# Fitting a nanobody to a peptidyl-prolyl isomerase

The site on this eukaryotic peptidyl-prolyl cis-trans isomerase posed a mixed chemical problem. Aromatic and aliphatic side chains lay among charged and polar ones, so a binder had to cover greasy surface without stranding groups that would rather stay in water.

Target sequence: MYTEESFVENKPPKVMIETSLGTFAVELYWNEAPKTCKNFAELSRRGYYDNTKFHRIIPDFIVQGGDPTATGRGGQSIYGPTFEDEITPLLKHTGAGILSMANAGPNTNGSQFFITLAPTQHLDGKHTIFGRVYSNLAVVQKLGRIPTDKNDRPTQNVIIKRAFIPAIERVQNEEDDDDGDDNDDDEEF

Starting nanobody: QVQLQESGGGLVQPGGSLRLSCAASGRTSSIYSMSWFRQAPGKEREFVAVARLLTRRTFYADSVQGRFTVSRDDAKNTVYLQMNSLKPEDTAVYYCAIKLLDNFSDEYNYWGQGTQVTVSA

The predicted pose of the binder on its target:
Amino acid sequence: MYTEESFVENKPPKVMIETSLGTFAVELYWNEAPKTCKNFAELSRRGYYDNTKFHRIIPDFIVQGGDPTATGRGGQSIYGPTFEDEITPLLKHTGAGILSMANAGPNTNGSQFFITLAPTQHLDGKHTIFGRVYSNLAVVQKLGRIPTDKNDRPTQNVIIKRAFIPAIERVQNEEDDDDGDDNDDDEEF
Amino acid sequence: QVQLQESGGGLVQPGGSLRLSCAASGRTSSIYSMSWFRQAPGKEREFVAVARLLTRRTFYADSVQGRFTVSRDDAKNTVYLQMNSLKPEDTAVYYCAIKLLDNFSDEYNYWGQGTQVTVSA
Repeated sequence: MYTEESFVENKPPKVMIETSLGTFAVELYWNEAPKTCKNFAELSRRGYYDNTKFHRIIPDFIVQGGDPTATGRGGQSIYGPTFEDEITPLLKHTGAGILSMANAGPNTNGSQFFITLAPTQHLDGKHTIFGRVYSNLAVVQKLGRIPTDKNDRPTQNVIIKRAFIPAIERVQNEEDDDDGDDNDDDEEF
Repeated sequence: QVQLQESGGGLVQPGGSLRLSCAASGRTSSIYSMSWFRQAPGKEREFVAVARLLTRRTFYADSVQGRFTVSRDDAKNTVYLQMNSLKPEDTAVYYCAIKLLDNFSDEYNYWGQGTQVTVSA
């Protein structure tokens, strides 16, 4: 009973997002949004985001994903259907590459998130900011240029192939070839 | 808060034209899109057309494609629906609706009061 929960409890600083258009990394703001970061990291580790779509793209504003149903109404958190906001005046939607939670009003966070393509400060105080694009922002910008229909849905699928926490290769570094330390079924289970 | 005022409805013969207006007032800087819907008596409200502020893109329902045109006047915060080649089936109350930039739901933030369009055979 110690596998993936122990890994997330160490507050991994980054999550890798492999998409059909390339891979980018996000950095998580554990100090400012600890519940939200835990939710995102754990959903990523569980494969919850794997093969999900960026189902809503608005040029020069946001890319949105994290809904396994791709309807805009789906997704759940690790805490249940919804959980509370973690909003601080220290974080504002001041530029491109900000990672923030989509919602349907106060305290309705589930699994859906968006990444900004430009400043969007009209969202300040309304959405939990919990990270930023750390590397390969150009991939996110490419996502933002995909053509969309009248409902802002991409006209061709753009998916998260997988979202995952990069391993600290303490085992790989010493053994040079080991990836079996906890990435399958629980050995301690 | 945003207030919407539709105008331009009326009675017209088949094959005729009308131009509807939807003027927005109040805190209009956060408007993402301005849409037209219509509702005939006893029927569900249906999408007609939309103009997007940021991208200046427009979209139309299949039933009106080629006959209706949406345009905007940014200085007046006004969207127009030019309706040509009108048919009796276009008879309905026409509504303007707005989505704001921070609206992550399928629902519209504000609706106008509606304007009646009647195409009499």

All structures and outcomes here were computed predictions, untested by experiment. Each variant was compared with the working design, the best found up to then. Numbering runs sequentially along each chain, not by an antibody scheme, and residues belong to the nanobody unless assigned to the target.

## 1. Tyr32→Asp/Asp102→Ala

Swapping in Tyr32→Asp/Asp102→Ala gave a weaker predicted binder. In CDR1, Tyr32 had rested against target Ile58 and hydrogen-bonded to target Asp152, while Asp102 in CDR3 had formed a salt bridge with target Lys126. The variant could not be placed reliably, so repulsion between the two aspartates, or loss of the bridge, remained conjecture.

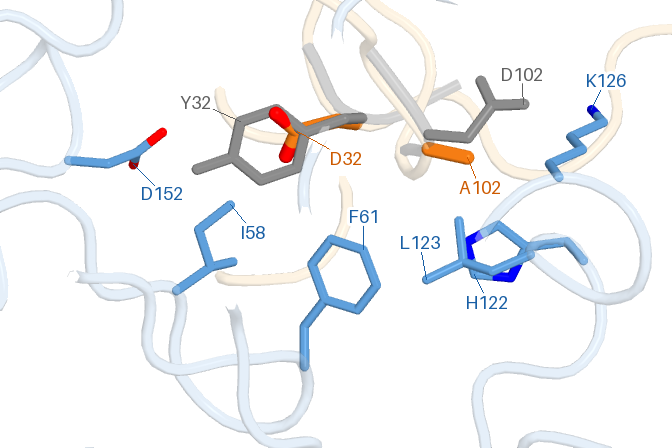
Tyr32→Asp/Asp102→Ala laid onto the earlier pose, with old side chains gray, new ones orange and target residues, including Ile58, Lys126 and Asp152, blue. Each close-up shows one of several predicted models, with close polar atoms joined by dashes; the text follows the consensus of the predictions, so the two can differ.

## 2. Leu54→Trp/Phe59→Trp

The model suggested that Leu54→Trp/Phe59→Trp, both in CDR2, enhanced recognition of the target. Trp54 kept leucine's contact with target Phe61 and also reached target His122. Trp59 lay against target Asp149 and Lys150, as phenylalanine had. The larger rings may have covered more surface, though this pair could not apportion the credit. Both entered the working design.

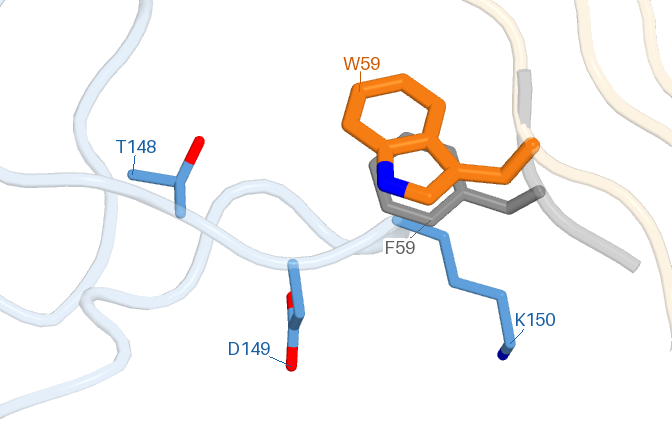
Phe59→Trp beside target Thr148, Asp149 and Lys150.

## 3. Trp59→Tyr

Between the working design and the Trp59→Tyr variant, the better predicted binder was the working design. Tryptophan had covered target Asp149 and Lys150, but no dependable pose emerged with tyrosine. Its hydroxyl may have been awkward to accommodate there.

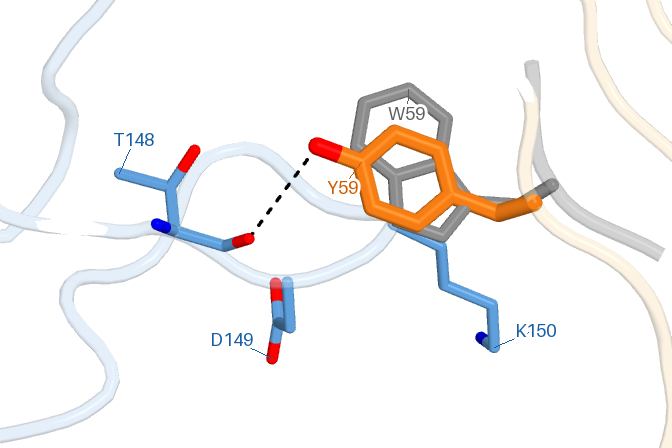
Trp59→Tyr near target Thr148, Asp149 and Lys150.

## 4. Tyr32→Arg/Phe104→Gly

With Tyr32→Arg/Phe104→Gly, predicted binding ended up far weaker. Phe104 in CDR3 had occupied a pocket formed by target Ile62, Gln64, Ala102, Phe114 and His127, and glycine had no side chain to offer it. Arginine meanwhile replaced the ring beside target Ile58. The new pose was uncertain, and either mutation could have contributed.

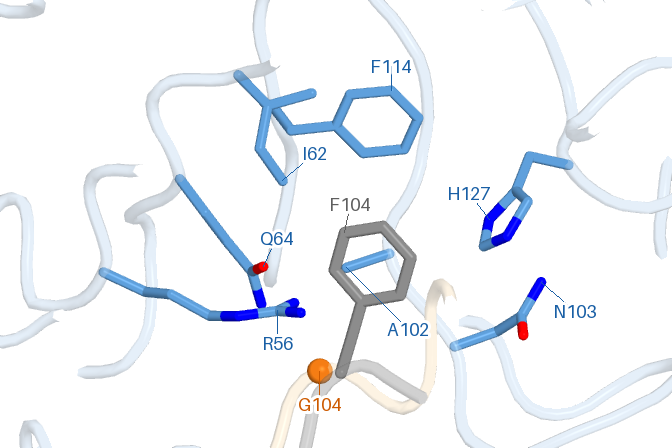
Phe104→Gly among target Ile62, Gln64, Phe114 and His127.

## 5. Ser105→Thr

Modelling indicated that Ser105→Thr improved recognition. This CDR3 serine had only grazed target Gly72, whereas threonine settled against target Ala104. Threonine adds a methyl group while keeping the hydroxyl, which plausibly suited this small nonpolar neighbour. The mutation was carried forward.

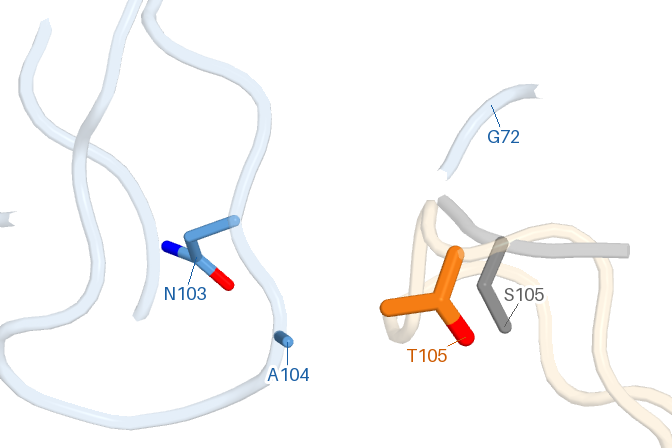
Ser105→Thr with target Gly72, Asn103 and Ala104.

## 6. Arg57→Asn

Of the working design and the Arg57→Asn variant, neither was predicted to bind appreciably better. Arg57 in CDR2 had merely brushed target Thr148, and asparagine found no lasting partner. Nearby, Arg52 moved its hydrogen bond from the backbone of target Lys150 to that of target Asp149. Little seemed gained or lost, and Arg57 stayed.

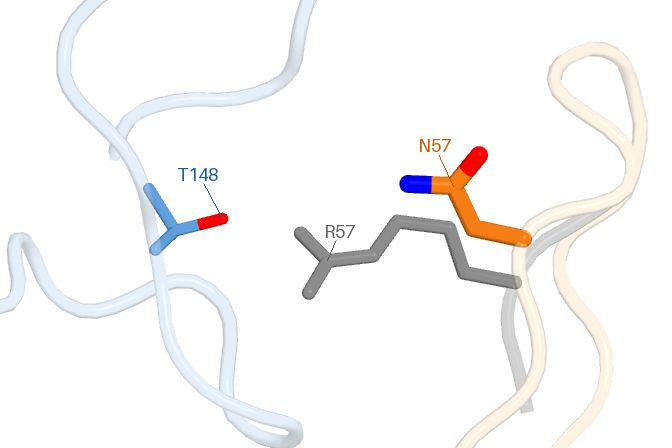
Arg57→Asn beside target Thr148.

## 7. Arg52→Asn

Introducing Arg52→Asn produced a stronger predicted binder. The CDR2 arginine had hydrogen-bonded to the backbone of target Lys150 and paired with target Asp152. Asparagine scarcely reached that aspartate, while Asp106 gained contact with target Thr71. These contacts did not readily explain the gain, although exposed salt bridges often do little more than repay the cost of shedding water. Asn52 was kept.

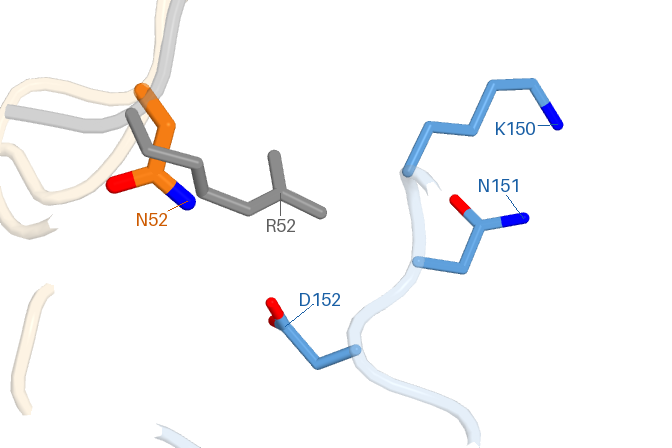
Arg52→Asn near target Lys150, Asn151 and Asp152.

## 8. Leu101→Tyr/Phe104→His

According to the model, Leu101→Tyr/Phe104→His in CDR3 severely hindered recognition. Position 101 exchanged target His122 for target Phe61. His104 made only glancing contacts where phenylalanine had been enclosed, and Thr105 shifted from target Ala104 to target Arg73. The smaller, more polar histidine probably suited the pocket poorly, though tyrosine's share was unresolved.

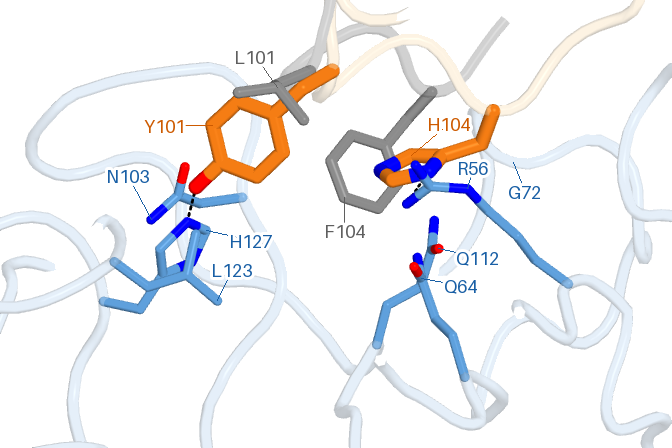
Leu101→Tyr/Phe104→His, with the old binder laid onto the new pose, near target Arg56, Gln64, Leu123 and His127.

## 9. Arg27→Glu/Asp106→Ser

Set against the working design, the Arg27→Glu/Asp106→Ser variant was the better predicted binder. Position 27 in CDR1 had no persistent target contact in either form. In CDR3, Asp106 had touched target Thr71 and bridged to target Arg153, whereas serine only skimmed target Arg56 and Thr71 through Arg73. The contacts left the improvement unexplained. Both mutations were carried forward.

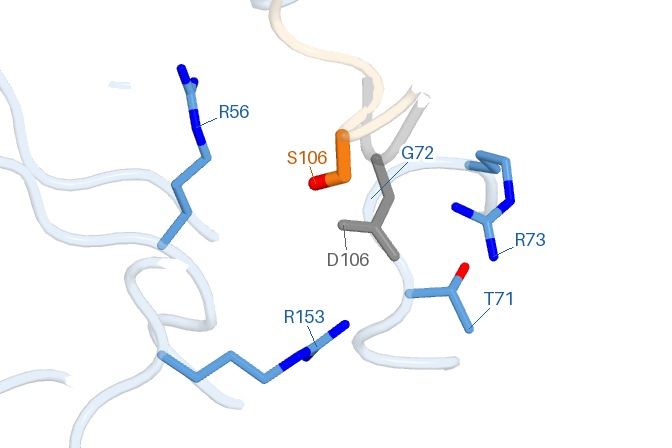
Asp106→Ser with target Arg56, Thr71, Arg73 and Arg153.

## 10. Trp54→Leu

Making the Trp54→Leu reversion left a weaker predicted binder. Tryptophan had by now lain against target Ile58 and Phe61 and hydrogen-bonded to the backbone of target Pro59. Leucine retained only target Phe61, although Tyr32 gained a hydrogen bond to target Arg56. Tested alone, position 54 appeared to benefit from the indole's breadth and its NH donor.

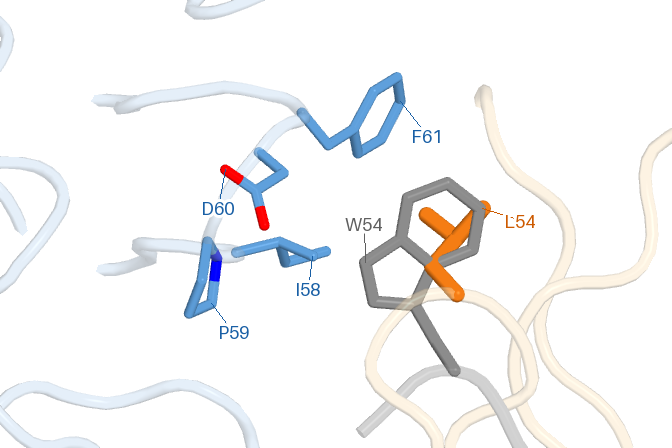
Trp54→Leu beside target Ile58, Pro59 and Phe61.

## 11. Asn103→Gln

The model suggested that Asn103→Gln greatly impaired recognition. This CDR3 residue's backbone had hydrogen-bonded to target Arg56. Glutamine lost that bond and lightly touched the target's own Asn103, Ala104 and Gly105. Phe104 gained a backbone bond to target Asn103, while Arg57 lost its bond to target Thr148. One extra methylene apparently changed how the loop sat.

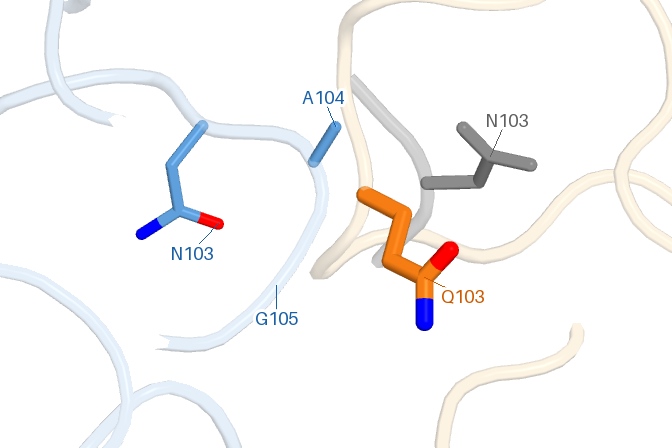
Nanobody Asn103→Gln near target Asn103, Ala104 and Gly105.

## 12. Tyr32→Phe/Asn103→Gly

Between the working design and Tyr32→Phe/Asn103→Gly, the working design was by far the better predicted binder. Phe32 preserved the packing but lacked the hydroxyl that had bonded to target Asp152. Gly103 kept only faint contact with target Arg56, perhaps because glycine loosened the loop. The two effects could not be separated.

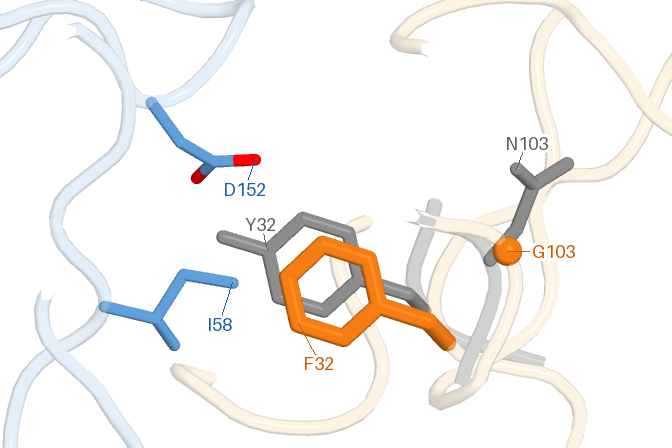
Tyr32→Phe/Asn103→Gly with target Ile58 and Asp152.

## 13. Trp54→Ile/Leu101→Ile

Swapping in Trp54→Ile/Leu101→Ile made predicted binding much weaker. Ile54 held none of tryptophan's contacts, while Ile101 still met target Phe61 and His122, as leucine had. The visible loss lay at position 54, but branching close to the backbone at 101 might also have carried a cost.

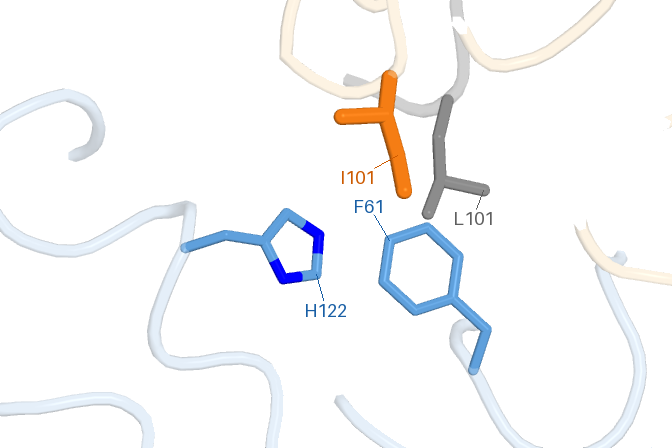
Leu101→Ile beside target Phe61 and His122.

## 14. Trp59→Phe

Modelling indicated that Trp59→Phe left recognition about the same. Phenylalanine covered target Asp149 and Lys150 just as tryptophan had. Arg57 gained a hydrogen bond to target Thr148, and Leu101 lost target Phe61. The smaller ring seemed sufficient, pointing to Trp54 as the likelier source of the gain in variant 2. The working design retained Trp59.

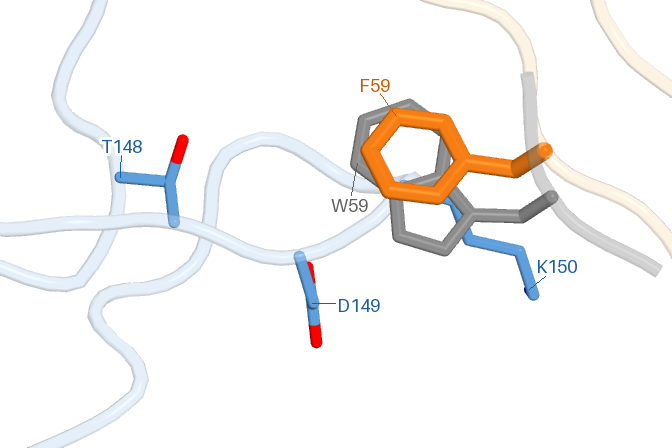
Trp59→Phe with target Thr148, Asp149 and Lys150.

## 15. Asn103→Ser/Ser106→Asp

Of the working design and the Asn103→Ser/Ser106→Asp variant, the former was predicted to bind better. Ser103 kept the backbone bond to target Arg56, and Asp106 restored the salt bridge with target Arg153. The contacts thus did not account for the decline, but for a second time the design with that bridge fared worse.

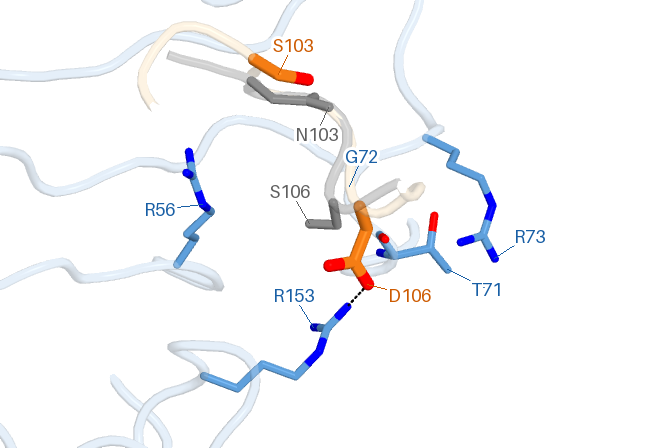
Asn103→Ser/Ser106→Asp near target Arg56, Thr71 and Arg153.

## 16. Thr55→Pro

With Thr55→Pro, the nanobody became a far weaker predicted binder. Both residues rested on target Pro59, but neighbouring Trp54 lost contact with target Ile58. Proline restricts the backbone and removes its NH, so it may have distorted CDR2.

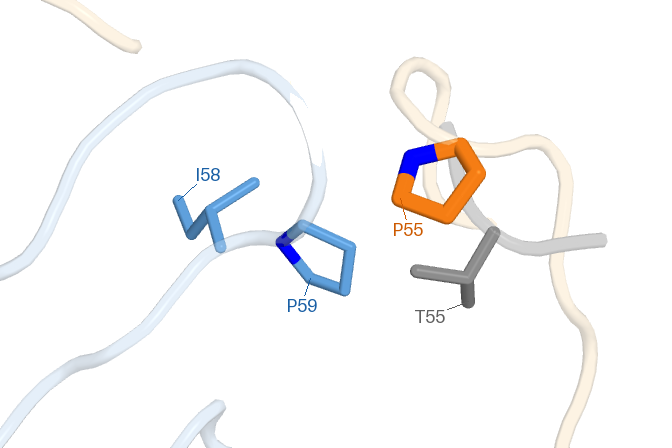
Thr55→Pro beside target Ile58 and Pro59.

## 17. Phe104→Gly/Ser106→Ala

In the model, Phe104→Gly/Ser106→Ala sharply reduced recognition. Glycine gave up the pocket packing, and alanine lost serine's light contacts. CDR3 found other partners, but Asp102 lost its bridge to target Lys126 and Asn103 its bond to target Arg56. Removing the ring was the likelier cause, though it was not isolated.

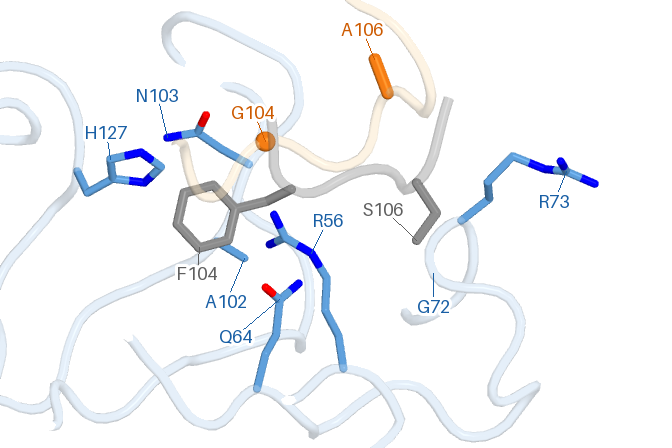
Phe104→Gly/Ser106→Ala among target Arg56, Gln64, Ala102 and His127.

## 18. Asp102→Glu/Phe104→Thr

Compared with the Asp102→Glu/Phe104→Thr variant, the working design was much the better predicted binder. Glu102 lay against target His127 instead of pairing with target Lys126. Thr104 met target Asn103 in place of the pocket lining, and Thr105 slipped off target Ala104. Threonine was probably too small, and the longer acid may have added to the damage.

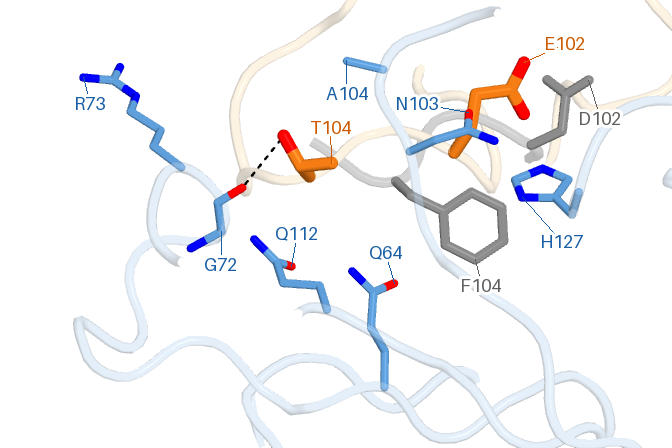
Asp102→Glu/Phe104→Thr with target Gln64, Asn103, Ala104 and His127.

## What the target wanted

The best design was variant 9, carrying Arg27→Glu/Arg52→Asn/Leu54→Trp/Phe59→Trp/Ser105→Thr/Asp106→Ser. It was predicted to bind far better than the starting nanobody, with a confidently modelled interface.

Final sequence: QVQLQESGGGLVQPGGSLRLSCAASGETSSIYSMSWFRQAPGKEREFVAVANLWTRRTWYADSVQGRFTVSRDDAKNTVYLQMNSLKPEDTAVYYCAIKLLDNFTSEYNYWGQGTQVTVSA

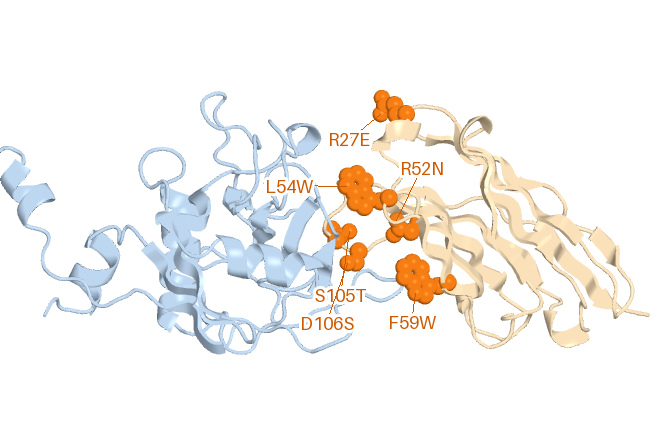
The final complex, with the target pale blue, the nanobody pale orange and side chains that differ from the start as orange spheres.

In CDR3, the predictions favored phenylalanine at 104, in the pocket lined by target Ile62, Phe114, Leu123 and His127. Every variant replacing it fared far worse, although each carried a second mutation. Beside it they favored asparagine at 103, its backbone bonded to target Arg56, and threonine at 105 against target Ala104.

In CDR2, they favored tryptophan at 54 against target Ile58 and Phe61, tryptophan or phenylalanine at 59, and asparagine over arginine at 52. Tyr32, Leu101 and Asp102 supplied surrounding contacts but, like Glu27 and Ser106, were never tested alone.

The predictions argued against small or polar residues at 104, glutamine at 103, aliphatic residues at 54, proline at 55 and tyrosine at 59. Overall, they favored well-seated aromatic rings and an undisturbed loop shape, while salt bridges to target Asp152 and Arg153 appeared dispensable.